The target was the flagellar protein FliT from Pseudomonas: MSQAMLQLNETRAALSDAMHNQDWEAIGDLDQKCREQVEVAMQDAERDEQALRETMEQLLALYAELVQVCTAQRSAIGAELTAVNRSSKGAKVYQMFG

The starting design was a 63-residue minibinder: MSAAEKVRKLARESGLSARELLAIVVRNASEPAESSDPEEAIIDAKELFEVAVEILREDAAKQ

The site lay along the helices of FliT, where Val38, Met42, Leu52, Met56, Leu59, Leu60, Tyr63, Leu66, Val67 and Cys70 formed a largely nonpolar surface, accompanied by charged residues such as Arg35, Glu39, Glu49, Glu57 and Arg74. The binder laid its third helix along this surface, while its second helix met the target around Arg35, Val38 and Met42. All structures here were modelled and all binding effects computed from them, with nothing measured. Each step was compared with the baseline, the best design up to that point.

The first step was Glu39Ile+Ile42Leu in the binder's third helix, and the variant was predicted to bind more tightly than the start. Ile39 kept the glutamate's packing against target Cys70 and Arg74, but gave up a hydrogen bond to Thr71 and the salt bridge to Arg74. Leu42 stayed against target Asp31, Tyr63 and Leu66 while exchanging Val67 for Ile27 and Cys70. Better nonpolar fit may have outweighed the lost polar bonds, though neither replacement could be credited alone. Both entered the baseline.

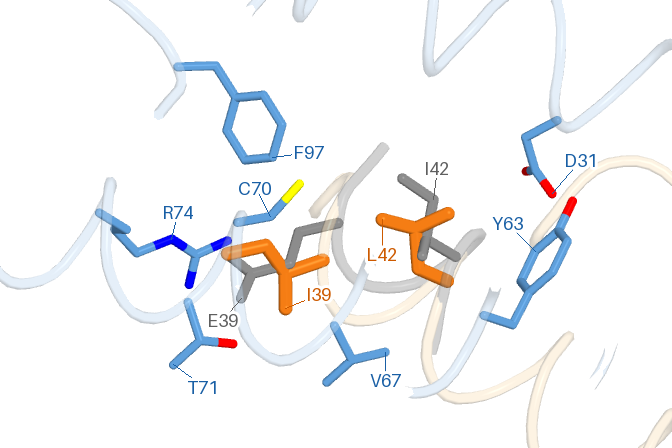
Glu39Ile+Ile42Leu, with old side chains in gray, new ones in orange, and target residues including Tyr63, Cys70 and Arg74 in blue. Only one of the repeated predictions is pictured each time, with dashes for its possible hydrogen bonds; the discussion ignores those that don't recur across predictions.

In the Ala33Glu variant, the modelled association was weaker than in the baseline. This binder loop alanine had only grazed target Arg35, and the glutamate found no lasting partner. Nearby, binder Glu31 lost a backbone hydrogen bond to that arginine, suggesting that the cost came from a disturbed loop. Ala33 stayed.

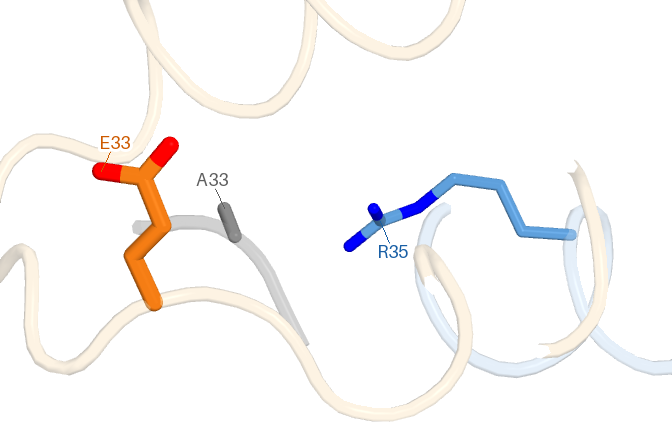
Ala33Glu beside target Arg35.

The model suggested that Arg27Lys, in the second helix, made little difference to recognition of the target. The arginine had formed a salt bridge with target Glu39, which the lysine scarcely reached. Either that bridge was worth little or a nearby positive charge sufficed. The baseline kept Arg27.

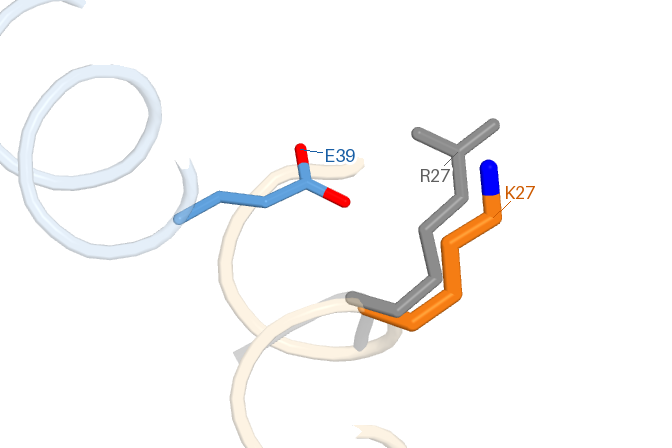
Arg27Lys with target Glu39.

With Ala29Leu, also in the second helix, predicted affinity increased. The alanine's backbone had hydrogen-bonded to target Arg35, whereas the leucine made only light contact with Arg35 and Val38. Binder Ala41 now made a backbone hydrogen bond to that arginine, and binder Phe49 gained target Leu60, while binder Arg27, Ser30 and Glu31 lost polar links. The leucine's own contacts hardly explained the gain, so a resettling of the interface may have contributed. Leu29 was carried forward.

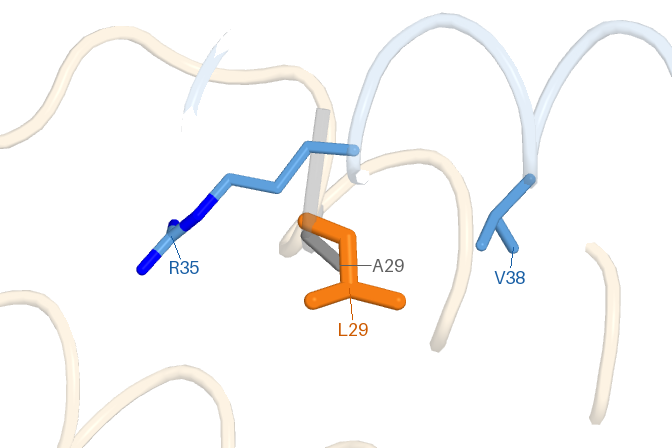
Ala29Leu with target Arg35 and Val38.

Owing to Ile39Trp+Glu50Ile, both in the third helix, the complex was predicted to weaken. Each position kept its target partners, Cys70 and Arg74 for Trp39 and Leu60 for Ile50, and binder Arg19 even gained a salt bridge to target Glu49. The contacts therefore offered no clear cause, and the loss could not be assigned to either replacement. Neither was kept.

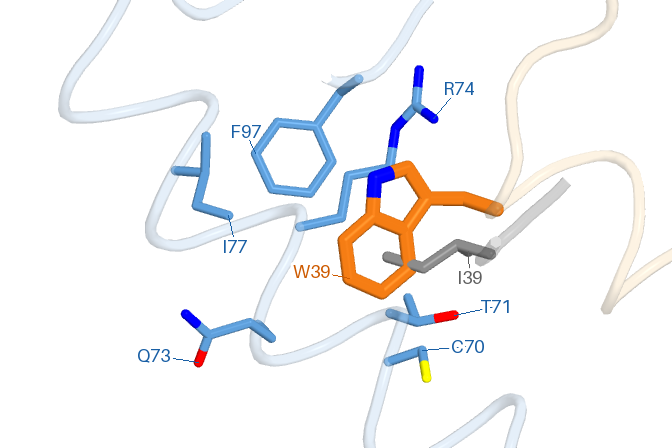
Ile39Trp among target residues including Cys70, Arg74, Ile77 and Phe97.

As for Arg57Tyr, near the end of the third helix, the variant was expected to bind much like the baseline. The arginine's salt bridge with target Glu57 gave way to a hydrogen bond, and the tyrosine rested against target Arg53 and Glu57. This looked like an even trade of charge pairing for packing, and Arg57 remained.

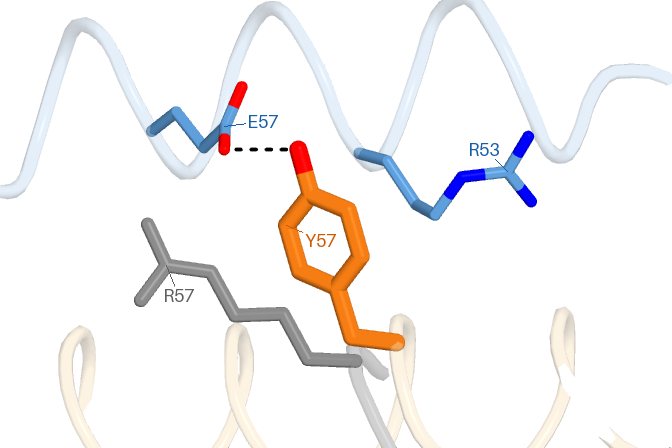
Arg57Tyr with target Arg53 and Glu57.

In the Leu56Asp variant, computed binding was far weaker than in the baseline. From the third helix, the leucine had nestled against target Leu52, Arg53 and Met56. The aspartate variant could not be placed reliably on the target, so its contacts were unknown. A short, charged side chain would presumably lose that packing and pay heavily for shedding water there. Leu56 stayed.

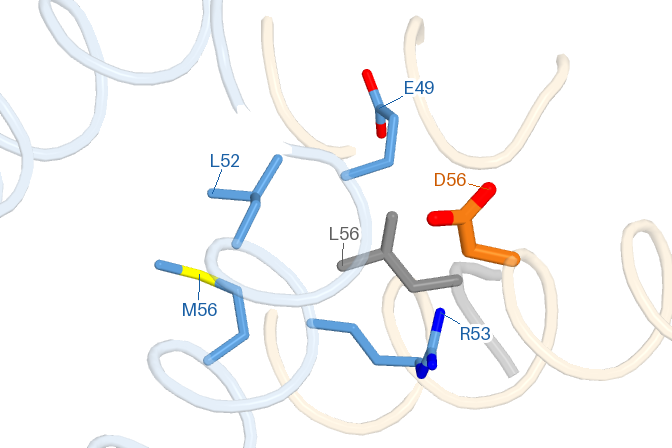
Leu56Asp, laid onto the earlier design's pose, with target Glu49, Leu52, Arg53 and Met56.

The model indicated that Ile39Gly hindered recognition of the target. The isoleucine had lain against target Cys70 and Arg74, and glycine, having no side chain, held no consistent contact. Lost packing was the simplest explanation, although glycine might also have loosened the third helix. Ile39 was retained.

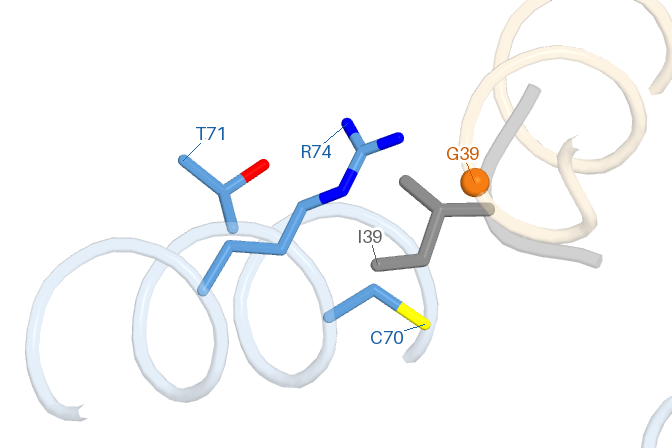
Ile39Gly with target Cys70, Thr71 and Arg74.

The Asp37Tyr variant's predicted affinity decreased. From the binder's loop, the aspartate had formed a salt bridge with target Arg74, whereas the tyrosine merely brushed Gln95 and Gly98 at the target's C-terminus. Such glancing contacts apparently could not make up for the charge pair, and the baseline kept Asp37.

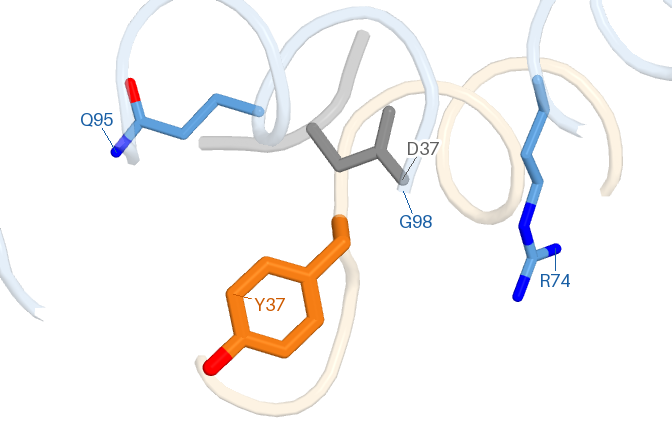
Asp37Tyr with target Arg74, Gln95 and Gly98.

With Ala45Leu in the third helix, the modelled complex weakened. The alanine had sat against target Tyr63, and the leucine reached target Arg35 as well. The second helix also picked up contacts, but the backbone hydrogen bond from binder Ala41 to target Arg35 disappeared. The extra bulk may have pushed the arginine out of a favorable position, so that added contact did not mean better fit. Ala45 stayed.

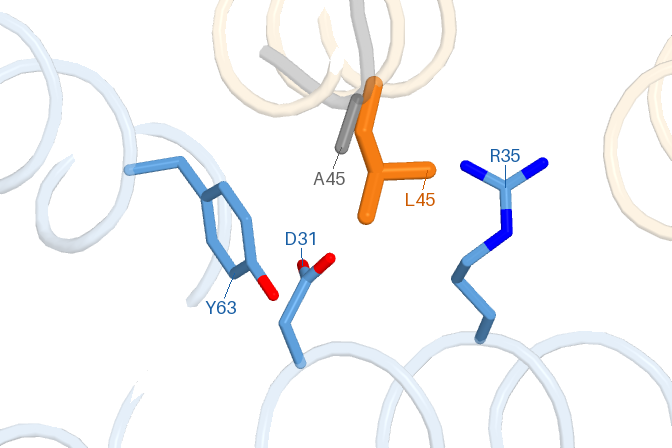
Ala45Leu with target Asp31, Arg35 and Tyr63.

Turning to Leu42Phe, the binder was predicted to hold the target about as tightly as before. The ring kept the leucine's contacts with target Ile27, Asp31, Tyr63 and Leu66 and added Cys70, while farther along the third helix binder Val53 lost target Leu60. There seemed to be room for a larger hydrophobic group, but no net reward for it. Leu42 remained.

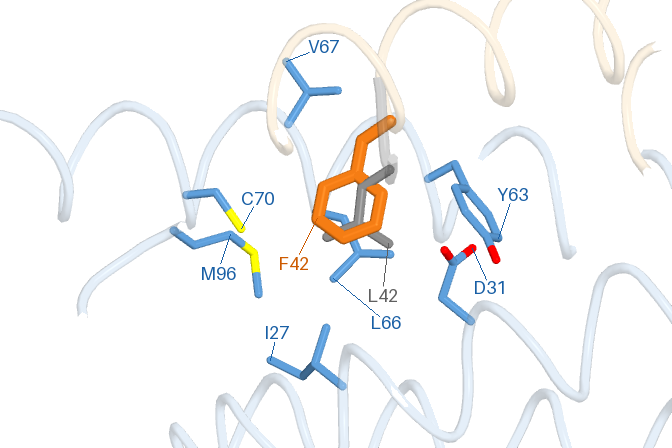
Leu42Phe among target residues including Ile27, Tyr63, Leu66 and Cys70.

In the Leu42Val variant, the predicted interaction was weaker than in the baseline. Valine met only target Leu66 and Val67, losing the leucine's contacts with Ile27, Asp31 and Tyr63. Taken with the phenylalanine result, this suggested that the position needed a nonpolar side chain long enough to span the patch. The valine was set aside.

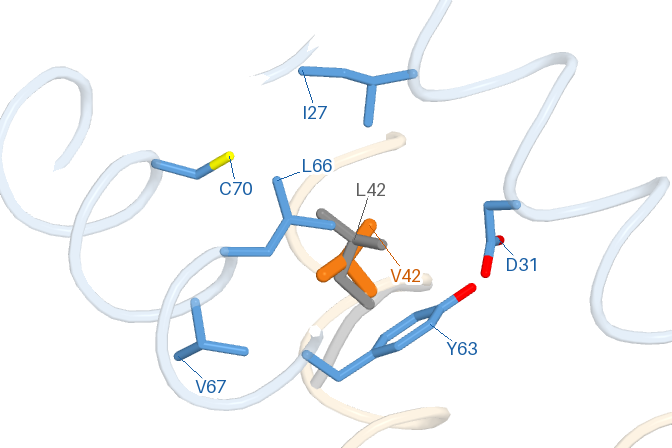
Leu42Val among target residues including Ile27, Asp31, Tyr63, Leu66 and Val67.

According to the model, Glu31Arg in the binder's loop left recognition essentially unchanged. The glutamate had been in marginal contact with target Arg35, and the arginine had no regular partner, although binder Arg19 gained a salt bridge to target Glu49. Tolerance of a charge reversal suggested that this side chain contributed little. The baseline kept Glu31.

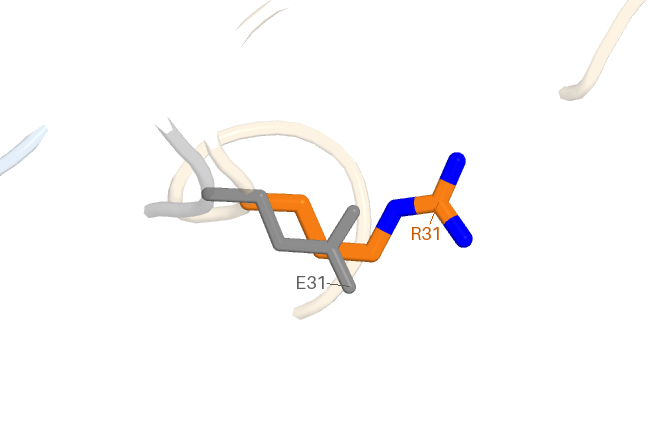
Glu31Arg, with no target residue close enough to be drawn.

For Val26Gly, in the second helix, computed affinity increased. The valine had pressed against target Glu39 and Met42, which the glycine only skimmed. One turn along, however, binder Leu29 now settled against target Arg35 and Val38. Removing the branched side chain may have let the helix seat its leucine better, enough to offset glycine's usual cost in a helix. Gly26 joined the baseline.

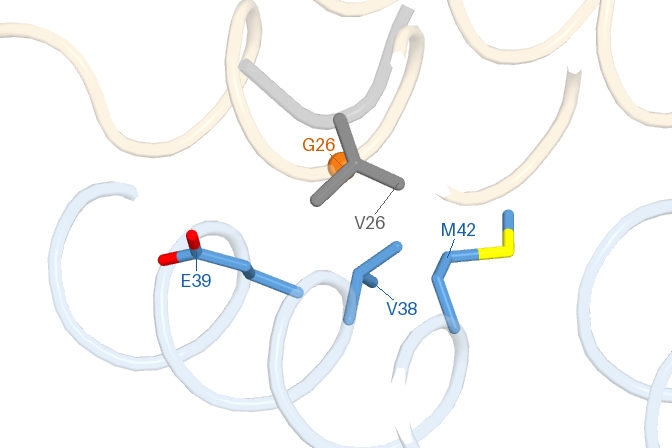
Val26Gly with target Val38, Glu39 and Met42.

Owing to Leu29Lys+Asp37Pro, in the second helix and the loop, the complex was predicted to weaken greatly. Lys29 kept only a faint contact with target Arg35, losing the leucine's backbone hydrogen bond to it and the packing against Arg35 and Val38. Pro37 lay against target Trp24, and the aspartate's salt bridge to target Arg74 was gone. A positive charge near an arginine and a lost charge pair were both plausible costs, but their shares could not be separated. Neither replacement was kept.

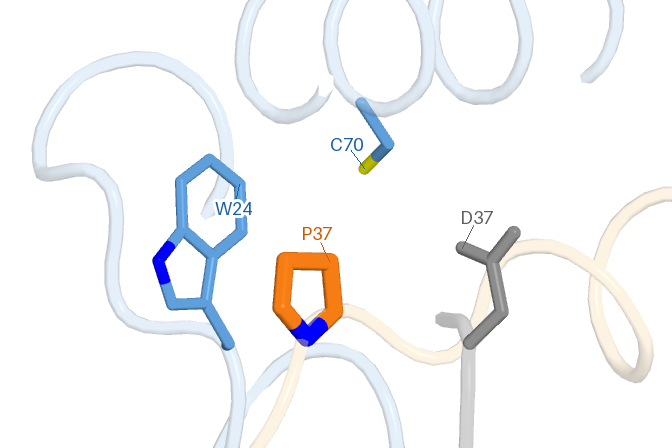
Asp37Pro with target Trp24 and Cys70, the old binder laid onto the new pose.

As for Leu56Glu, the variant was expected to bind far more loosely. The model found no trustworthy arrangement of the complex to compare with the leucine's fit against target Leu52, Arg53 and Met56. Glutamate is longer than aspartate and more comfortable in a helix, yet it too fared badly, which pointed to charge in place of nonpolar packing as the shared problem. Leu56 again stayed.

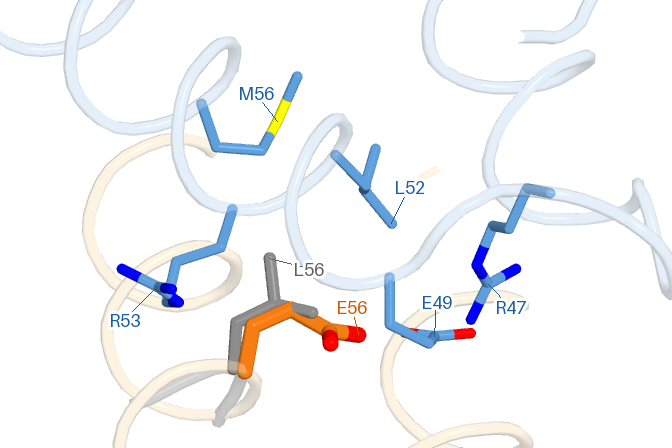
Leu56Glu, laid onto the earlier design's pose, with target residues including Leu52, Arg53 and Met56.

In the Leu29Asp variant, predicted binding was far weaker than in the baseline. An aspartate could in principle pair with target Arg35, but it hardly met that residue, and the leucine's backbone hydrogen bond and packing against target Arg35 and Val38 were lost. Binder Ser30 also let go of target Glu39, as it had in the variant carrying Lys29. The position appeared to favor nonpolar bulk over a complementary charge, and Leu29 was retained.

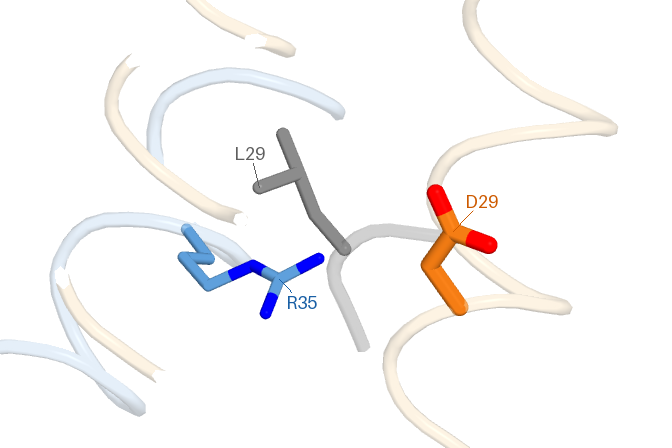
Leu29Asp with target Arg35, the old binder laid onto the new pose.

The best design of the series carried Val26Gly+Ala29Leu+Glu39Ile+Ile42Leu. It was predicted to bind far better than the start, and its interface was modelled with confidence.

Its sequence was: MSAAEKVRKLARESGLSARELLAIVGRNLSEPAESSDPIEALIDAKELFEVAVEILREDAAKQ

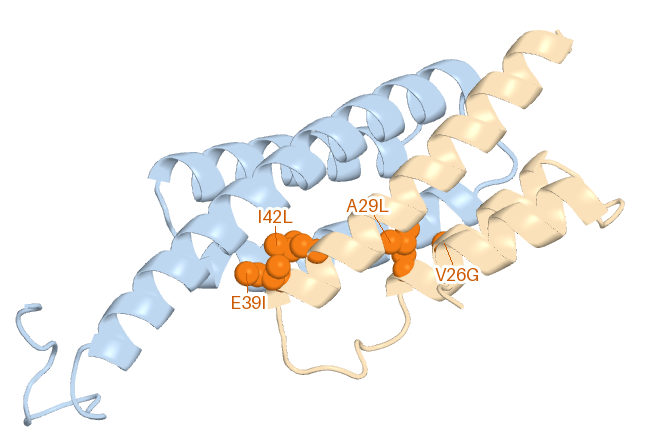
The whole final complex, with the target in pale blue, the binder in pale orange, and the side chains that differ from the start as orange spheres.

Against FliT, the predictions favored a binder with a well-fitted nonpolar face on its third helix: Ile39 against target Cys70 and Arg74, leucine or phenylalanine at 42 against target Tyr63 and Leu66, a small residue at 45, and Leu56 against target Leu52, Arg53 and Met56. Binder Ile43, Phe49 and Val53 completed that face, with Phe49 at its center, although none was varied. On the second helix, they favored leucine at 29 against target Arg35 and Val38, with glycine preferred to valine at 26. In the loop, they favored Asp37 paired with target Arg74, and alanine over glutamate at 33. Binder positions 27, 31 and 57 tolerated the replacements tried. The predictions argued most strongly against acidic side chains at binder positions 29 and 56, and also against stripping the side chain from 39, shortening 42, enlarging 45 or giving up the charge pair at 37.